The target is shikimate kinase from Bacillota: MDNREVALKEKSIVFIGFMGVGKTTIGRLVAKKLYRDFIDIDEEIEKEFNMPVSQIFSEMGEKVFREKEKELIVKKCRQKLHIISVGGGAFLQEEIRKECLSSSIVFFLDLSWESWRERISVIIDSRPVLQGKTLAEIEELYNNRQEVYSNHHSKIQVDNLSMEEIANHIVDSLKLAWELDS

The starting minibinder: EEIKLYVSKESLKEAKELAEEEGGKYKKFLELVDKFLKEDEIVIEDKEDAKLFVAIHILLKYIKKKR

Here is the predicted structure of the unmutated complex.
């Protein structure tokens, strides 16, 4: 049984993009408007370990985090009717990319480097992958991550749009795609 | 209603190529894409046009990946 037997309108929706671009906020809004369940994979992992991601990395290691991340994402993207926000590094894992692209609808939420840089002071302390890096190193990380985010069904440039505007646009676009798929 | 959706020429060209591979099935979509490709900087402000672009682009990408 393959995933083409699941109607497009029932497939889970996955949001990818660099850290700090608004995936969780937009995902929650989309889930509310569609009356669907929302899951932030990083938050779910934090609940299971009872500690923040930065502490999981420092105390248990990145490998432990990445194995749990893969397990949850692969499971959730195969399920119906979920709205899923994944961490900025999730698509580095090939198994995650392949499963999300085959089993769900993947949105890349793209924020320009310039807009992202303006937010840096808010972002950096909660993101272990950024800690201890120079700005040039972070820009390199951003650019490298943009390459893996090319694996998507739809790219939404979020610069200069409110979270509500983005969510409404995504919901309206999905509803039209679902209508046209019939 | 209105939106300011910035779309790269690369995204428009990708959508055009994918739609053309479907044998002209998406004629109205191709007309929209060609209209925008004539602009120097692409901002889609009409909500219906923005919705149509994103919806068809999703469908095309989904079909392509499934093949």
């Amino acid at each position: 049984m393959d995933n083409r037997e699941v109607a497009l309108k029932e497939k889970s929706i996955v949001f990818i993009g660099f850290m700090g671009v608004g995936k969780t906020t937009i995902g929650r809004l989309v889930a509310k408007k569609l009356y669907r369940d929302f899951i932030d994979i990083d938050e779910e992992i934090e609940k299971e370990f009872n500690m923040p991601v930065s502490q999981i990395f420092s105390e248990m290691g990145e490998k432990v985090f990445r194995e749990k991340e893969k397990e949850l994402i692969v499971k959730k993207c195969r399920q119906k009717l979920h709205i899923i926000s994944v961490g900025g590094g999730a698509f580095l894992q090939e198994e995650i990319r392949k499963e999300c692209l085959s089993s769900s609808i993947v949105f890349f939420l793209d924020l320009s480097w310039e807009s992202w840089r303006e937010r840096i002071s808010v972002i950096i302390d909660s993101r272990p992958v950024l800690q201890g890096k120079t700005l040039a190193e972070i820009e390199e990380l951003y650019n490298n991550r943009q390459e893996v985010y090319s694996n998507h069904h739809s790219k939404i440039q979020v610069d200069n749009l409110s979270m509500e505007e983005i969510a409404n646009h995504i919901v309206d676009s999905l509803k039209l795609a679902w209508e046209l798929d019939s | 209603e209105e939106i300011k959706l910035y779309v790269s020429k690369e995204s428009l060209k990708e959508a055009k190529e994918l739609a053309e591979e479907e044998g002209g099935k998406y004629k109205k979509f191709l007309e929209l894409v060609d209209k925008f490709l004539k602009e120097d900087e692409i901002v889609i402000e009409d909500k219906e046009d923005a919705k149509l672009f994103v919806a068809i682009h999703i469908l095309l990408k989904y079909i392509k990946k499934k093949r």

The site combines helical residues of the target (L8, L101, S102 and the stretch from H169 to D181), strand residues (including F107, S154, I156 and Q157) and loop residues such as K11 and H153. The binder lays its third helix across this surface, while its N-terminal loop reaches the target's H169 and Q157. All structures and binding effects here are computed predictions, and none is measured.

Each design is compared with the parent, meaning the best design so far. Changes always refer to binder residues.

K4→L probably leaves the binder holding the target far less tightly. K4 sits in the N-terminal loop and only grazes the target's L161, yet with leucine there the complex can no longer be modelled reliably. So marginal a contact doesn't explain the loss.

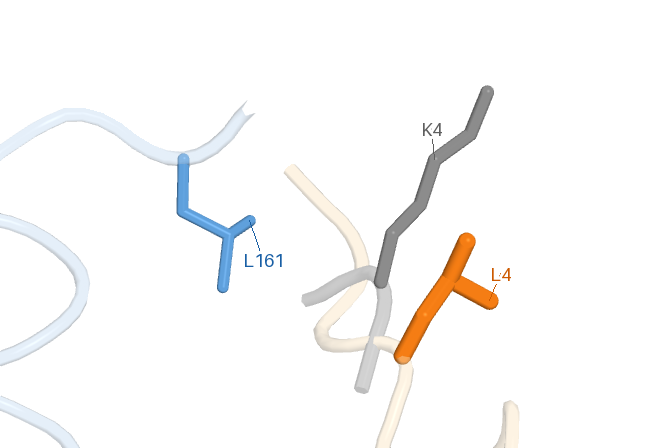
K4→L beside the target's L161, with the old side chain in gray, the new one in orange and target residues in blue. Throughout, dashed lines are the polar contacts of just the one model drawn; some don't hold up in repeat predictions, and the text doesn't count them.

The predicted affinity with A55→Y trails the parent's by a wide margin. A55, on helix 3, rests against the target's L176 and A177, and the tyrosine version finds no convincing binding position. The likely reason is that a spot suited to a methyl group has no room for a phenol ring.

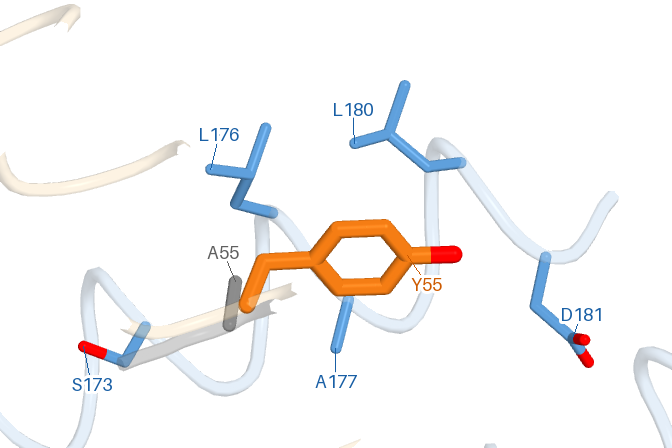
A55→Y with the target's S173, L176, A177, L180 and D181.

Incorporating L59→F is predicted to reduce affinity sharply. One helical turn along from A55, L59 meets the target's A177, L180 and D181. Phenylalanine gives no dependable complex. It is still hydrophobic, so I suspect its larger, rigid ring fits this surface less well than a branched chain does.

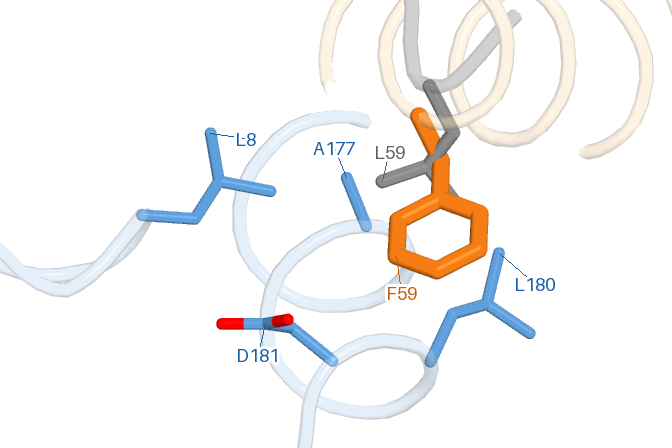
L59→F with the target's L8, A177, L180 and D181.

K4→R together with K51→L is expected to weaken binding greatly. In the parent, K4 brushes the target's L161, and K51 on helix 3 lies along the target's D172 and L176. The new design has no trustworthy placement. Leucine beside an aspartate may be a poor match, but the two changes can't be separated here.

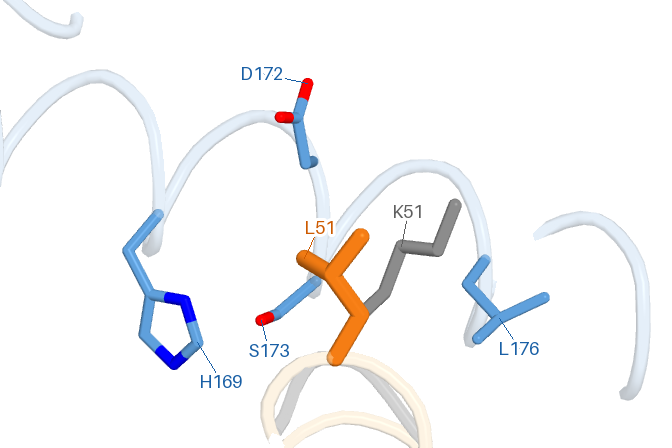
K51→L with the target's H169, D172, S173 and L176.

With I3→L and K4→R, the binder probably holds on about as tightly as the parent. L3 keeps the isoleucine's contact with the target's H169, and R4 skims L161 as the lysine did. Both loop changes preserve the side chain's character. Tolerance of R4 here casts suspicion on K51→L in the previous design, without proving it.

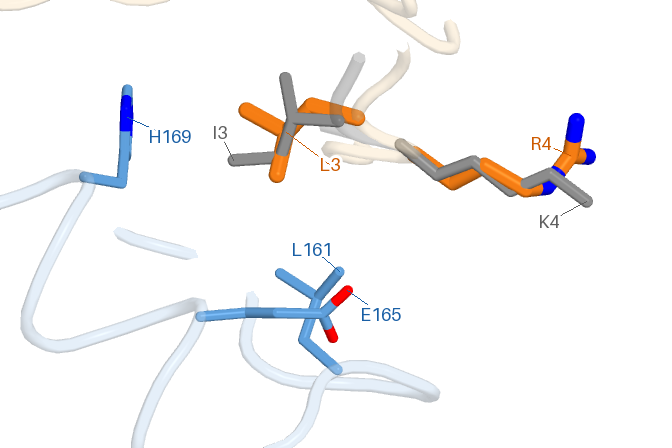
I3→L and K4→R with the target's L161, E165 and H169.

The computed affinity of I58→A plus Y62→F falls far below the parent's. On helix 3, I58 covers the target's F107 and S154, while Y62 leans on its L8 and K11. The pair removes hydrophobic bulk and a hydroxyl, and the binder's position becomes uncertain. This design can't tell us which removal matters.

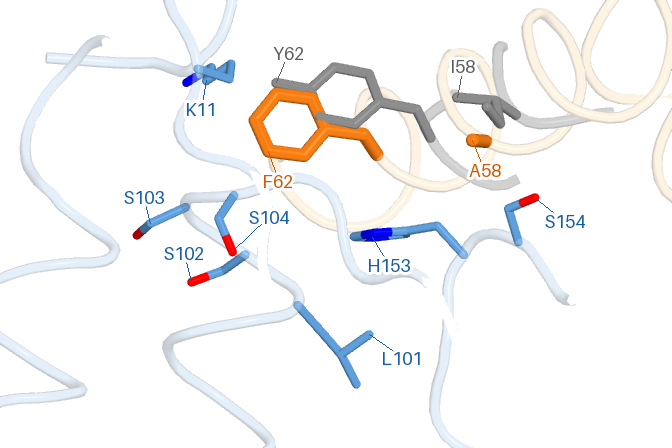
I58→A and Y62→F with target residues including K11, H153 and S154.

Introducing K65→Y is predicted to boost affinity substantially. Near the end of helix 3, K65 hydrogen-bonds to the backbone of the target's L101 and touches L101 and S102. Tyrosine gives up that bond and the S102 contact, and settles against L101 and H153. A broad ring between a leucine and a histidine plausibly buries more surface than a flexible lysine can. This design becomes the parent.

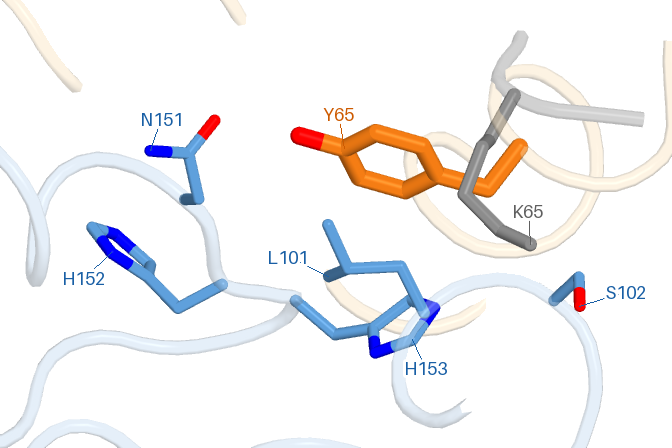
K65→Y with the target's L101, S102, N151, H152 and H153.

H57→S is expected to weaken binding. Either side chain at this helix 3 position only grazes the target's H153, so the differences lie elsewhere. The binder's L5, I56 and I58 lose the target's H169, L180 and S154, respectively, while its I3, K51 and I58 pick up L161, S173 and I105. The histidine may help set how the helix sits, although its own contact doesn't show how.

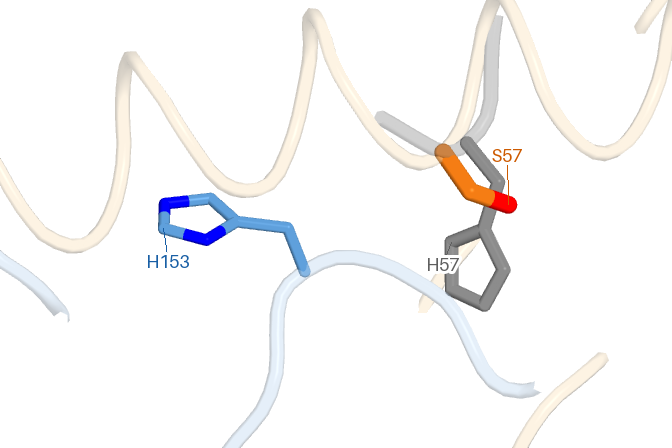
H57→S beside the target's H153.

Y62→F on its own probably leaves the binder gripping the target just as tightly. Phenylalanine keeps the contacts with the target's L8 and K11 and adds H153. In this parent the ring seems sufficient and the hydroxyl dispensable. With nothing gained overall, Y62 stays.

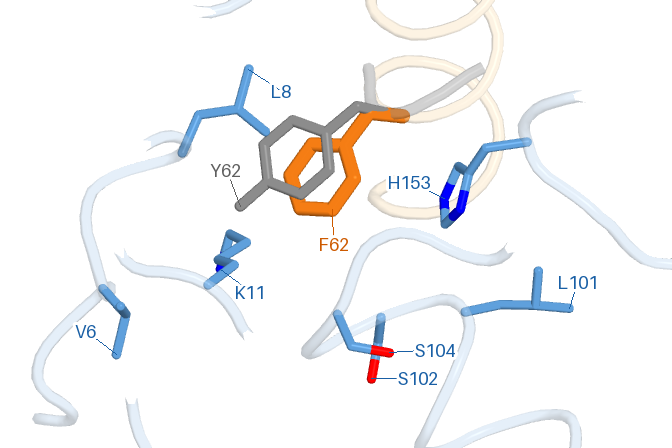
Y62→F with target residues including L8, K11 and H153.

The predicted affinity with K51→T and K66→N exceeds the parent's. T51 keeps the lysine's contacts with the target's D172 and L176. At the tip of helix 3, position 66 trades a faint touch on the target's R4 for equally faint ones on L101 and S102. The binder's K47 also forms a new salt bridge with D172.

A short, polar threonine may leave that aspartate accessible to K47, and asparagine removes a positive charge near a target arginine. Neither change is tested alone, so the credit is shared. Both join Y65 in the new parent.

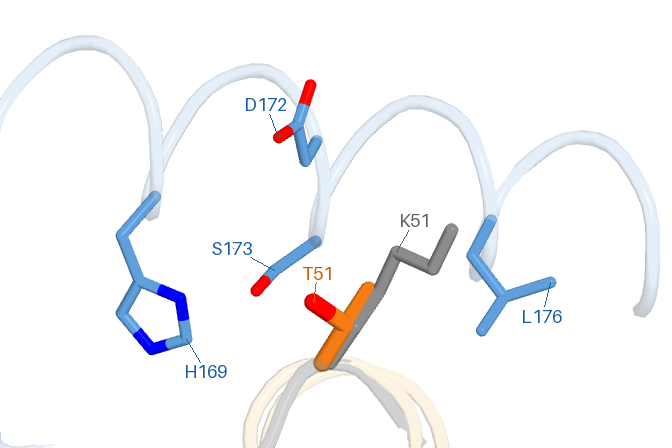
K51→T with the target's H169, D172, S173 and L176.

Adding A50→L is modelled to reduce affinity. On helix 3, A50 hardly reaches the target's H169, whereas leucine presses against it. The binder's L52 also gains the target's L176, but V54 loses I156. The extra bulk may nudge the helix away from the target's strand, so that new contacts come at the cost of a more useful one.

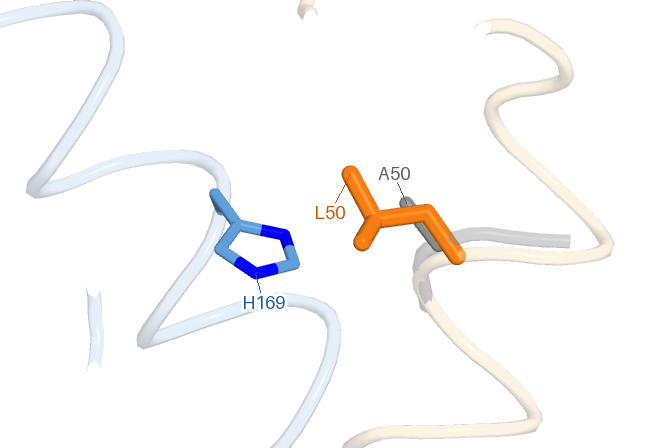
A50→L beside the target's H169.

I3→P is expected to leave binding about as it is. Proline exchanges the contact with the target's H169 for L161 and E165, and the binder's L52 gains L176. This end of the loop apparently has more than one acceptable resting place. The parent keeps I3.

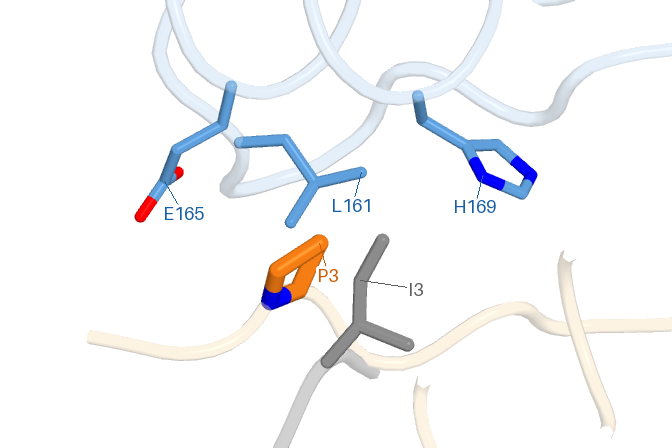
I3→P with the target's L161, E165 and H169.

Made on the current parent, I58→A plus Y62→F probably leaves the binder attached about as tightly. A58 loses the target's F107 and only skims H153 and S154, while F62 keeps L8 and K11 and adds H153. The binder's A55 gains S173, and the salt bridge from K47 to the target's D172 disappears.

This same pair was predicted to be very damaging in the starting design. Perhaps the interface with T51, Y65 and N66 has enough support to absorb it, a reminder that a change's effect depends on its background. The pair isn't carried forward.

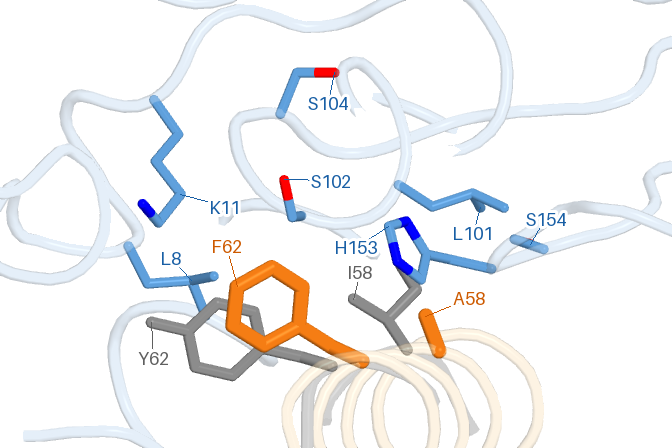
I58→A and Y62→F with target residues including L8, K11, H153 and S154.

The computed affinity with Y26→F roughly equals the parent's. Position 26 lies in a binder loop, and neither ring makes lasting contact with the target. The hydroxyl presumably has no role in binding, and the parent is unchanged.

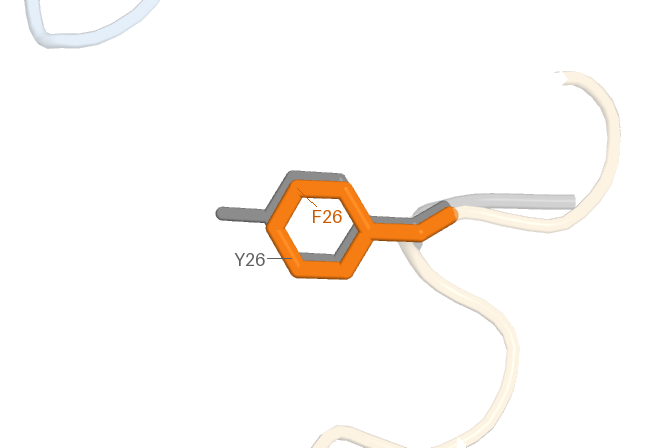
Y26→F, with no target residue close enough to be drawn.

Incorporating K61→F and N66→R is predicted to cut affinity severely. On helix 3, K61 hydrogen-bonds to the backbone of the target's H152 and rests on H153. Phenylalanine keeps the H153 contact, but its ring can't donate that bond. R66 brushes the target's R4 and S102, where N66 brushed L101 and S102.

Elsewhere, the binder's Y6 gains a backbone hydrogen bond to the target's Q157, and T51 and L52 gain S173 and L176, while I56 and I58 lose L180 and S154. The missing lysine bond, repulsion between the arginines, or both could be responsible. Neither change is kept.

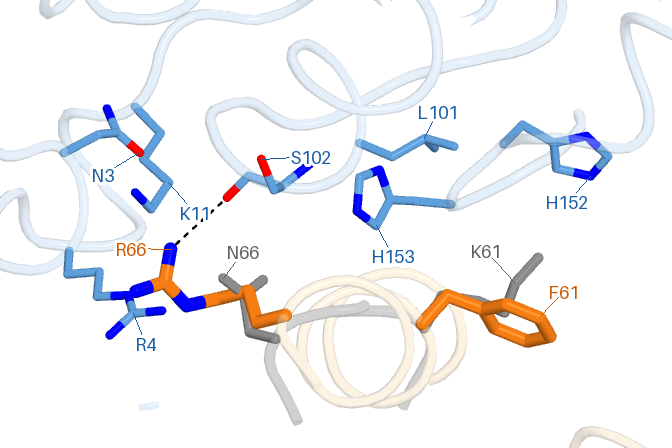
K61→F and N66→R with target residues including R4, S102, H152 and H153.

The best design overall carries K51→T, K65→Y and K66→N. It has a confidently modelled interface and is predicted to bind far better than the start: EEIKLYVSKESLKEAKELAEEEGGKYKKFLELVDKFLKEDEIVIEDKEDATLFVAIHILLKYIKYNR

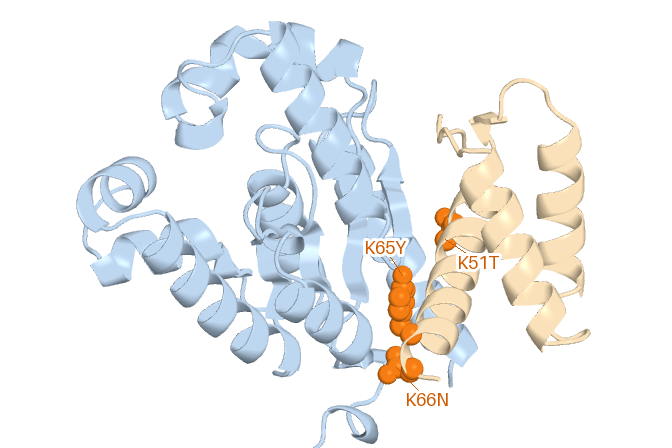
The whole final complex, with the target in pale blue, the binder in pale orange and the side chains that differ from the start as orange spheres.

For this target, the predictions favor a closely fitted helix 3. Its nonpolar core has V54 against the target's I156 and S173, a small A55 against L176 and A177, I56 against L180, and L59 against A177 and L180. Toward the helix's end they favor rings, above all tyrosine at 65 against the target's L101, with either tyrosine or phenylalanine at 62 against L8 and K11.

Around that core, they favor polar residues: T51 and N66 as a pair, H57 retained, and K61 to reach the target's H152 backbone. I58 and the salt bridge from K47 to the target's D172 belong to the best model, though a design lacking both fares about as well. Binder position 3 accepts proline, and also leucine alongside R4, while position 4 appears to prefer a basic residue.

The predictions argue against bulkier side chains at binder positions 50, 55 and 59, leucine at 4 and serine at 57. They also disfavor L51 combined with R4, and F61 combined with R66.